Amino acid replacements in a minibinder against an Ead/Ea22-like protein

The target was an Ead/Ea22-like family protein from Enterobacteriaceae.

Target sequence: MESNIKGLVAAGHEMASELKAECGAVDMRSVAKLISYLATQLEVQLVRANALAAENALARKAVQAFCDVVGDSTEVICEEIGRDGVLVILEAMKATGNMPATDAFLAEVRAQGVELLREHPAIQICSLTHVCDEFAAQLRQGEAV

Starting binder sequence: MTLREVIEYLSEPLQEFLEMAIDKVNDRAESGTISREKAEEKSAKFRALMEKSANATSVEELIEIFKQMVRVLRSR

This is the structural model for those sequences.
């Protein structure tokens, strides 16, 4: 379940409630267009997040394949080059440890997508920027399921 | 990290390996362990691999460069 979709559904309901309270007469075509726009932007962000997650997984596999080949050659490196060559091997193996886990990467990309939506004029006119900011923070912490 | 960033990150240790291999081959020639002609042959191969690693466009290419470096190191 994508928690980004739950957050935008909640924002849509809050926006509709505020429009009814402030205007009295609501232009349903304008609300429907806004809801369709937000749903489209959610889908764009989901597709982007999934593409970036796939690229990160490929990069992690590539780094691991490289480190495996280097590690399998440790004996030859030590015999032919010496201790300094082993130290270079150890630094190359740190590459895997420096790459974020796929879940953390997805959380950050999704939070950044929500932050882009806070800049939309409809979100700002309806005073919903605080909802976007709170949701982005929850996505970074892994609390918005 | 993008794949391009991974390639750049990994090429640095590979170039360090190749620099160390060149230094080692020169030391062996100075001590008489191998001929100067053999040392020059290996050093040229390592320098060609350094150029390939600087221009690599895939991690598979870096892996192949590393494997070729090991083959040159093992050759007598």
């Amino acid at each position: 379940m994508e928690s980004n979709i739950k957050g935008l559904v909640a924002a849509g309901h809050e926006m509709a409630s505020e429009l009814k309270a402030e205007c009295g007469a609501v232009d349903m075509r304008s609300v429907a267009k806004l809801i369709s726009y937000l749903a489209t932007q959610l889908e764009v962000q989901l597709v982007r997040a999934n593409a970036l997650a796939a690229e990160n997984a490929l990069a992690r596999k590539a780094v691991q394949a490289f480190c495996d080949v280097v590690g399998d050659s440790t004996e030859v490196i030590c015999e032919e080059i010496g201790r300094d060559g082993v130290l270079v091997i150890l630094e190359a193996m740190k590459a895997t440890g420096n790459m974020p886990a796929t879940d953390a990467f997805l959380a950050e990309v999704r939070a950044q997508g929500v932050e882009l939506l806070r800049e939309h004029p409809a979100i700002q006119i309806c005073s919903l920027t605080h909802v976007c900011d709170e949701f982005a923070a929850q996505l970074r912490q892994g609390e918005a399921v | 990290m993008t794949l391009r960033e991974v390639i750049e990150y990994l090429s640095e240790p590979l170039q360090e390996f190749l620099e160390m291999a060149i230094d080692k081959v020169n030391d062996r020639a100075e001590s008489g362990t191998i001929s100067r002609e053999k040392a020059e042959e290996k050093s040229a191969k390592f320098r060609a691999l350094m150029e390939k690693s600087a221009n690599a466009t895939s991690v598979e290419e870096l892996i192949e460069i590393f494997k070729q470096m090991v083959r040159v190191l093992r050759s007598r």

All structures and binding outcomes described here were computed predictions, not measurements.

The first mutant combined L to F at position 10, R to H at position 28 and R to K at position 76. The leucine had touched target F66, and both arginines had formed salt bridges with target E80. The mutant was predicted to associate less readily than the starting design, which remained the incumbent, the best design so far. No reliable pose emerged to explain why.

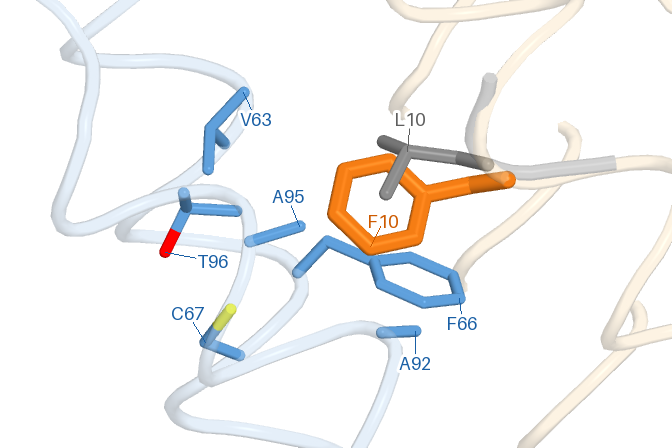
L to F at position 10, with the old side chain gray, the new one orange and target residues, including V63 and F66, blue. Dashes in these pictures mark polar contacts in a single prediction; some don't hold up in repeat predictions, and the text doesn't count them.

Next came L to F at position 62, F to M at position 66 and L to D at position 73. The original residues had contacted, respectively, target F66; target V69, V70, S73 and I77; and target E80 and I81. Together the replacements likely disfavored complex formation. The pose was uncertain, though aspartate might have repelled target E80.

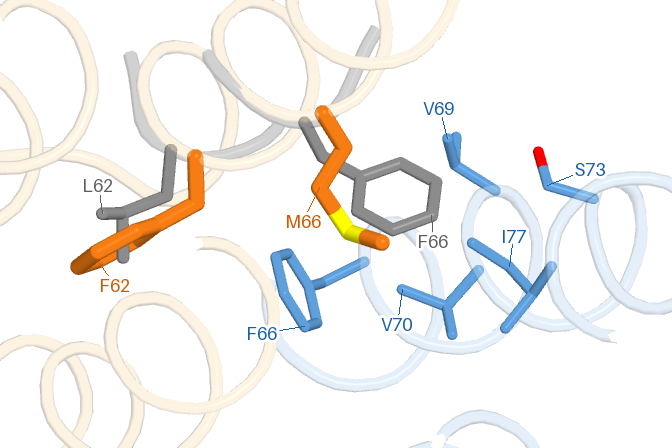
F to M at position 66 and L to F at position 62, overlaid on the earlier pose near target F66 and S73.

Another mutant carried F to L at position 17, V to T at position 59 and L to K at position 73. Binder F17 had touched target V70, G85, V88 and I89, binder V59 target A62, and binder L73 target E80 and I81. Predicted binding trailed that of the incumbent. Without a dependable pose, lost hydrophobic packing was only a possible cause.

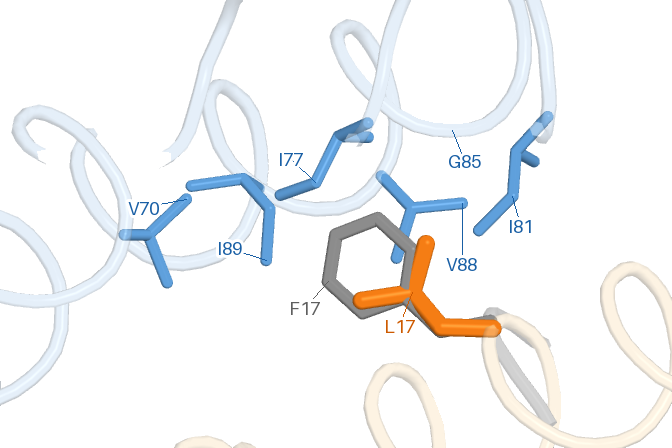
F to L at position 17, near target V70, V88 and I89.

M to R at position 69 replaced a residue that only grazed target I77. This mutant was expected to associate less readily than the incumbent. Its placement was unresolved, but a charge may have been unwelcome beside that isoleucine.

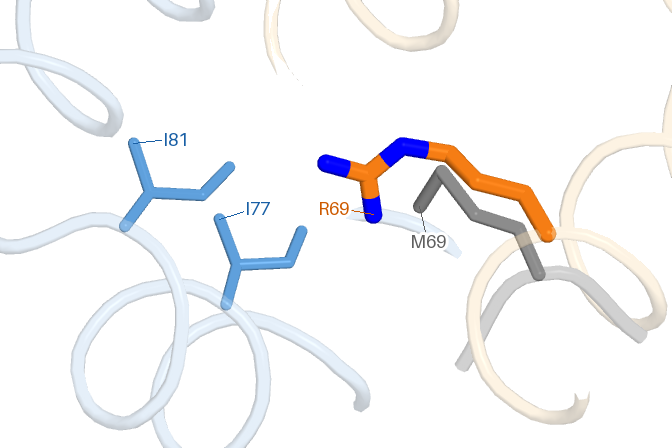
M to R at position 69, near target I77 and I81.

I to G at position 63 was paired with L to Q at position 73. The isoleucine had rested against target A65, F66 and V69, the leucine against target E80 and I81. The pair likely hindered complex formation. No trustworthy pose was found, perhaps because two hydrophobic side chains were lost and glycine tends to loosen helices.

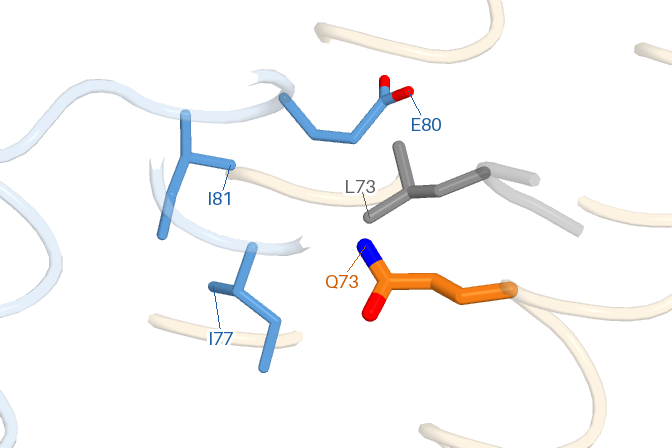
L to Q at position 73, near target I77, E80 and I81.

A to M at position 21 came with R to Y at position 76. The alanine had brushed target I81, while the arginine had paired with target E80. Modelled binding fell behind the incumbent's. The geometry was uncertain, leaving both crowding and a lost salt bridge plausible.

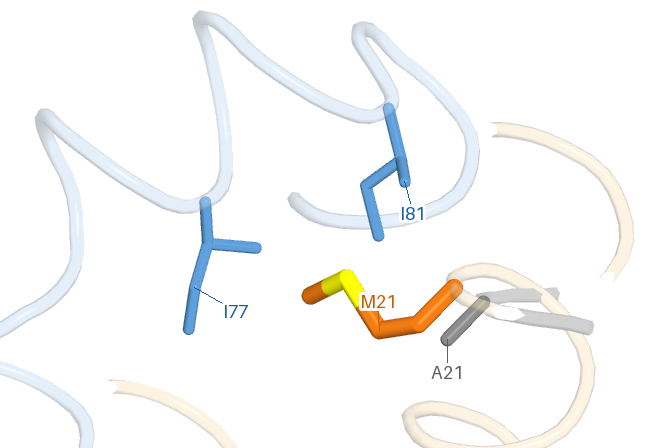
A to M at position 21, near target I77 and I81.

L to R at position 73 changed only the leucine lying against target E80 and I81. The mutant was predicted to associate less readily than the incumbent and could not be placed reliably. All four polar or charged residues tried here appeared in losing mutants, suggesting a need for hydrophobic packing, although only arginine was tested alone.

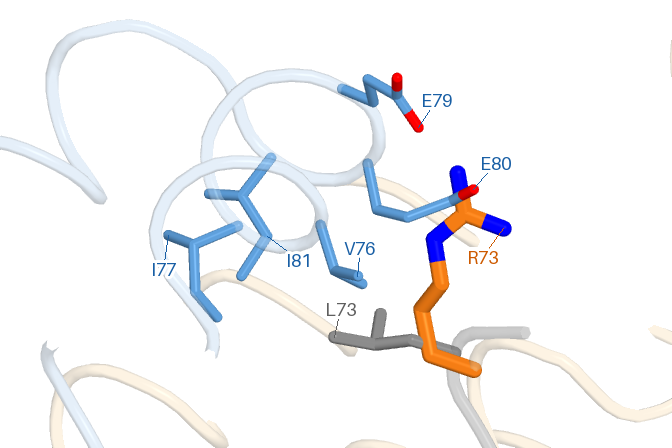
L to R at position 73, overlaid on the earlier pose near target E80 and I81.

F to H at position 66 exchanged the ring that contacted target V69, V70, S73 and I77. The replacement likely favored complex formation, and this mutant became the incumbent. Histidine still touched target V69 and V70 and added a hydrogen bond to target S73. Elsewhere, binder F17 reached target I77, and binder V70 and L73 reached target V76. A compact polar ring probably suited a serine set among hydrophobic residues.

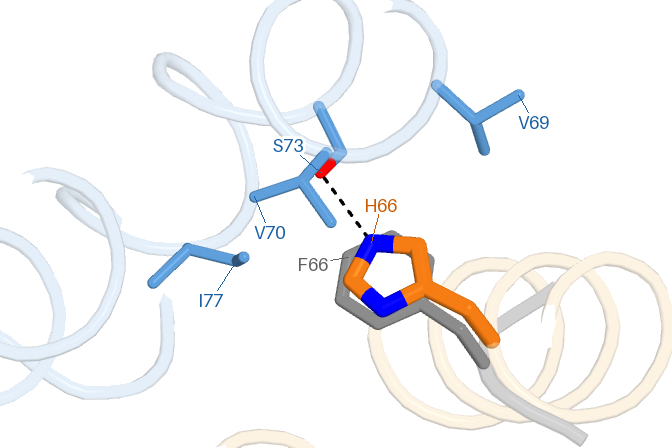
F to H at position 66, near target V69, V70, S73 and I77.

L to N at position 62 altered a contact with target F66. Computed binding fell far short of the incumbent's, with no credible pose. Asparagine, polar and poorly suited to helices, may have disturbed the binder's own fold.

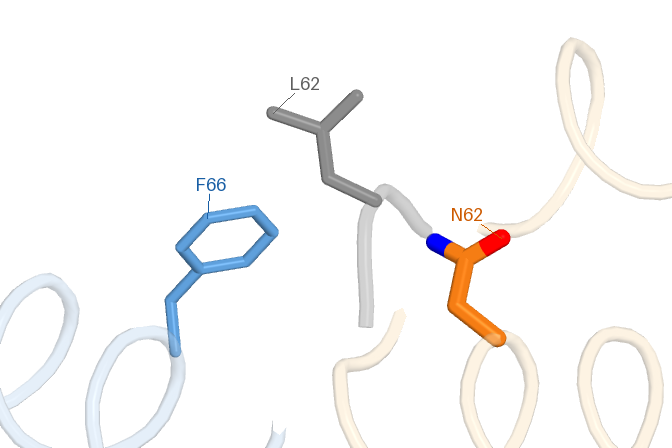
L to N at position 62, overlaid on the earlier pose beside target F66.

V to A at position 6 accompanied P to F at position 13. The valine had touched target V63, the proline target A92. This mutant was predicted to associate more readily than the incumbent and took its place. Binder A6 met target A59, and binder F13 stayed on target A92. Binder A21 and H66 gained target I81 and I77, respectively, while binder V70 and L73 left target V76. Removing proline may have steadied the helix, but neither replacement was tested alone.

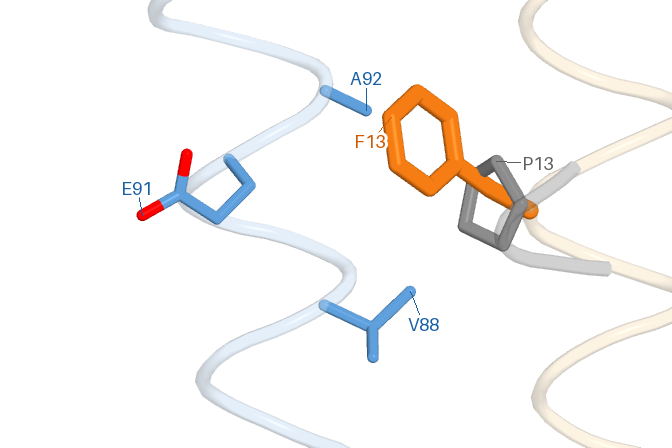
P to F at position 13, near target V88, E91 and A92.

The next mutant combined A to K at position 6, L to V at position 10 and F to Y at position 13. The alanine had contacted target A59, the leucine target V63 and F66, and the phenylalanine target A92. Complex formation was likely strongly disfavored. Lysine touched target A59 and V63, valine kept only target F66, and tyrosine shifted to target M93. New polar groups on a nonpolar surface may have been costly, though no single replacement could be blamed.

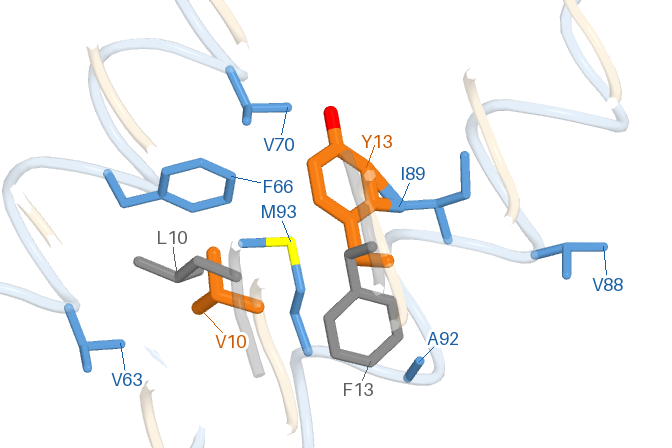
F to Y at position 13 and L to V at position 10, near target F66, A92 and M93.

F to Q at position 17 replaced a ring resting on target I89. Predicted binding trailed the incumbent's. Glutamine touched target V88 and hydrogen-bonded to the backbone of target G85, while binder H66 lost target I77. The new bond apparently did not repay the loss of a large hydrophobic ring.

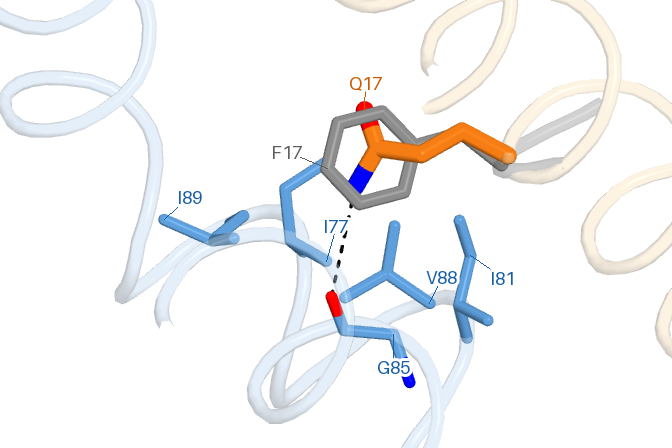
F to Q at position 17, near target G85, V88 and I89.

I to F at position 63 was combined with H to W at position 66. Isoleucine had touched target F66 and V69; histidine had touched target V70 and I77 and hydrogen-bonded to target S73. The mutant was expected to associate less readily than the incumbent. Both new rings made broader contact and the hydrogen bond survived, so the contacts did not explain the result.

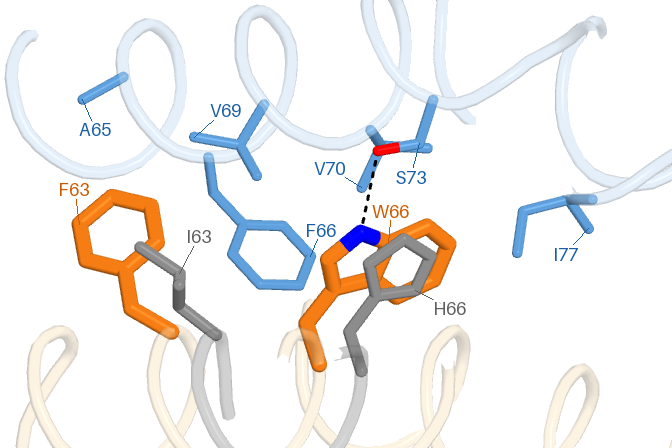
H to W at position 66 and I to F at position 63, near target F66, V69 and S73.

L to T at position 10 changed a residue lying against target V63 and F66. It likely promoted complex formation and was carried forward. Threonine kept only target F66, a contact that binder L62 lost. Meanwhile, binder M1 gained target R60 and V63, and binder L3 gained target L58. The shorter side chain may have let the binder's N-terminus settle closer. Similarly sized valine had appeared in a losing mutant, but alongside other replacements.

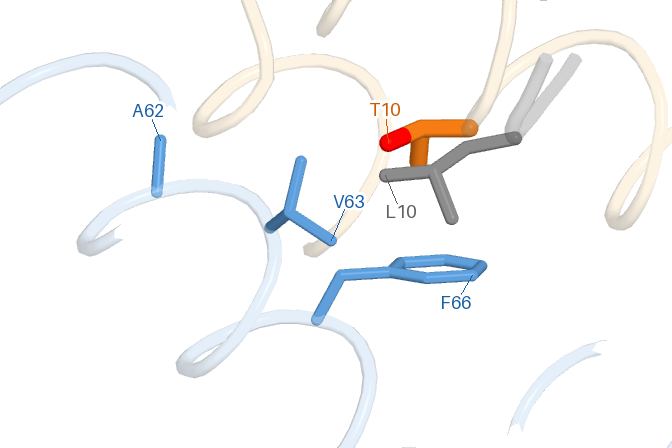
L to T at position 10, near target A62, V63 and F66.

Then came L to M at position 3, M to L at position 20 and K to R at position 67. Binder L3 had touched target E55, L58 and A59, binder M20 target I81, G85, V86 and I89, and binder K67 target V69. Modelled binding resembled that of the incumbent, which stayed. These conservative replacements preserved nearly every contact, including a backbone hydrogen bond from position 3 to target E55.

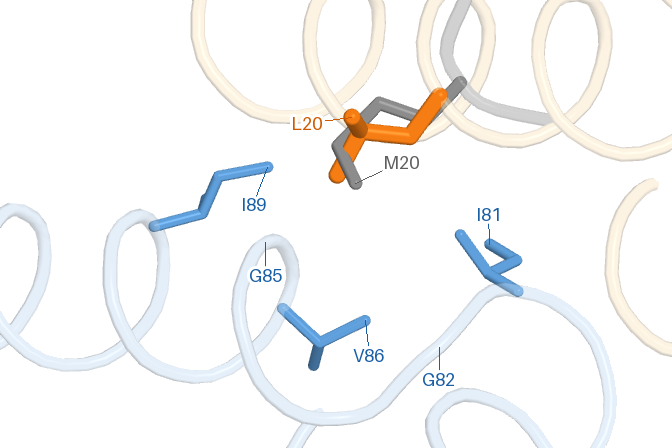
M to L at position 20, near target I81, G85, V86 and I89.

M to L at position 20 was also tried alone, at the same patch of target I81, G85, V86 and I89. The mutant was predicted to associate about as readily as the incumbent and was not kept. Leucine lost only target V86, suggesting that either hydrophobic side chain served.

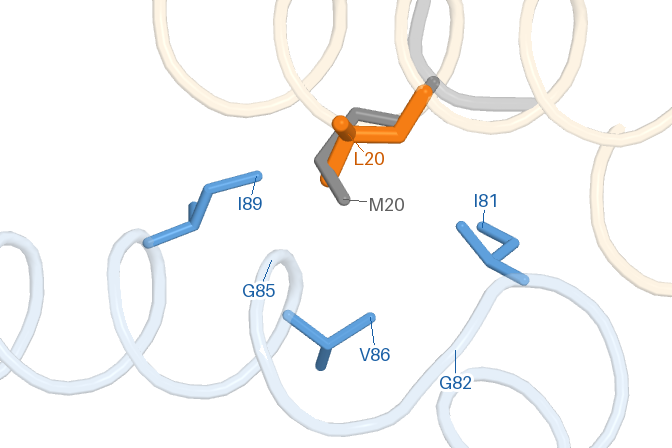
M to L at position 20, with target I81, G82, G85, V86 and I89.

L to H at position 3 was paired with F to L at position 17. The original leucine had contacted target E55, L58 and A59, the phenylalanine target V70, I77, I89 and M93. The pair likely disfavored complex formation. Histidine only skimmed target E55 and A59, without the backbone hydrogen bond, and the new leucine moved to target G85 and V88. Binder Y9 also lost its hydrogen bond to target T96. Either replacement could have loosened an anchor.

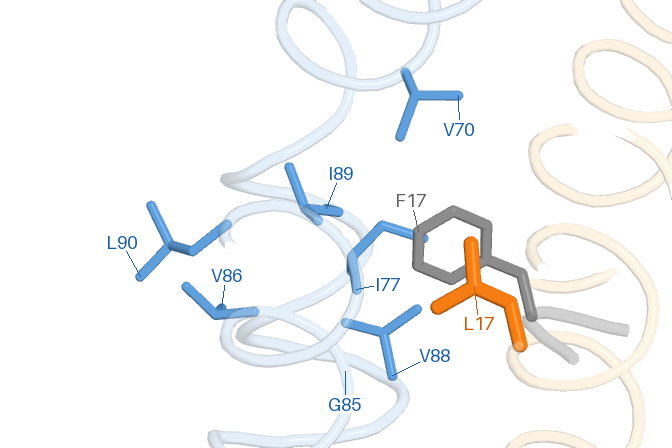
F to L at position 17, near target V70, G85, V88 and I89.

Another mutant joined Y to W at position 9, M to L at position 20 and A to G at position 29. Tyrosine had touched target V63 and hydrogen-bonded to target T96, methionine had covered target I81, G85, V86 and I89, and alanine had made no lasting contact. Predicted binding surpassed the incumbent's, and all three replacements were kept. Tryptophan retained tyrosine's contacts and added target F66, C67, M93 and G97. Leucine lost target V86, and glycine still had no stable partner. Since leucine alone had been neutral, the larger ring was a plausible cause, but its effect was never separated from the glycine's.

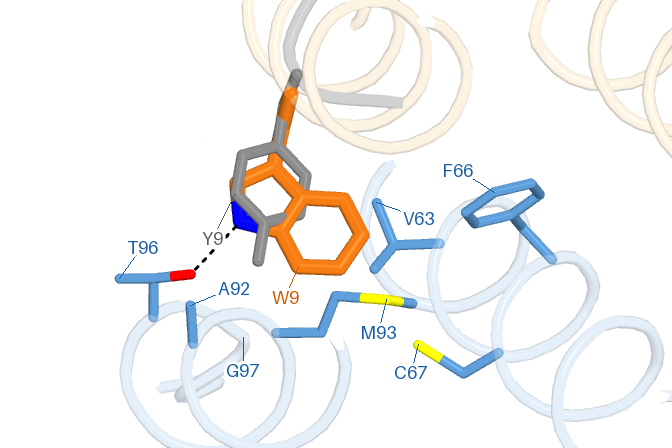
Y to W at position 9, near target V63, F66, M93 and T96.

E to I at position 16 replaced a glutamate resting on target I89. The mutant was expected to associate less readily than the incumbent. Isoleucine kept that contact and binder V70 gained target S73 and V76, so the contacts offered no explanation.

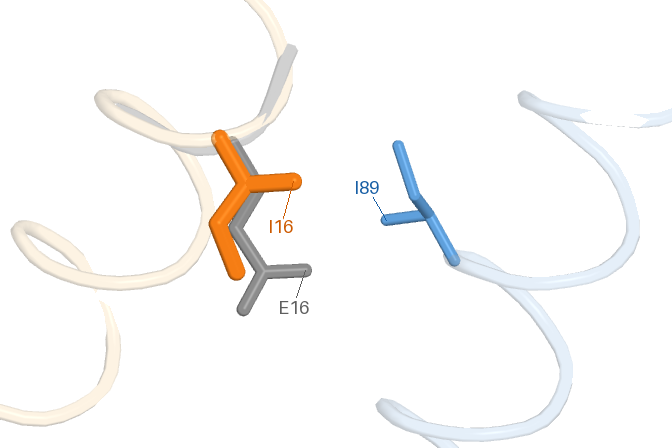
E to I at position 16, beside target I89.

The best design overall carried A6, W9, T10, F13, L20, G29 and H66. It had a confidently modelled interface and was predicted to bind far better than the starting design.

Final binder sequence: MTLREAIEWTSEFLQEFLELAIDKVNDRGESGTISREKAEEKSAKFRALMEKSANATSVEELIEIHKQMVRVLRSR

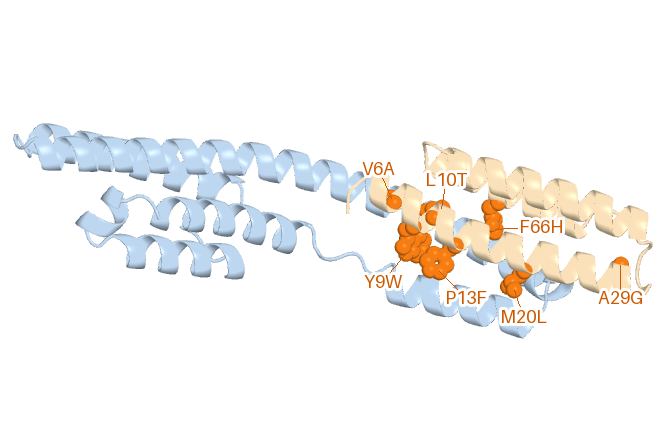
The final complex, with the target pale blue, the binder pale orange and side chains differing from the start as orange spheres.

The predictions favored a binder whose first and third helices covered the target's largely hydrophobic helical surface, with a few well-placed polar groups. Aromatic residues were prominent: binder W9 near target F66, M93 and T96, binder F13 on target A92, and binder F17 among target V70, I77, I89 and M93. Aliphatic side chains at binder positions 3, 63 and 73 extended the packing, with methionine or leucine at 20 and small residues, alanine and threonine, at 6 and 10. The preferred design also paired binder H66 with target S73 and kept the salt bridge from binder R28 to target E80.

Single replacements in the binder argued against arginine at 69 or 73, glutamine at 17, isoleucine at 16 and especially asparagine at 62. Larger rings at 63 and 66 together were also disfavored, showing that broader contact did not always improve predicted binding.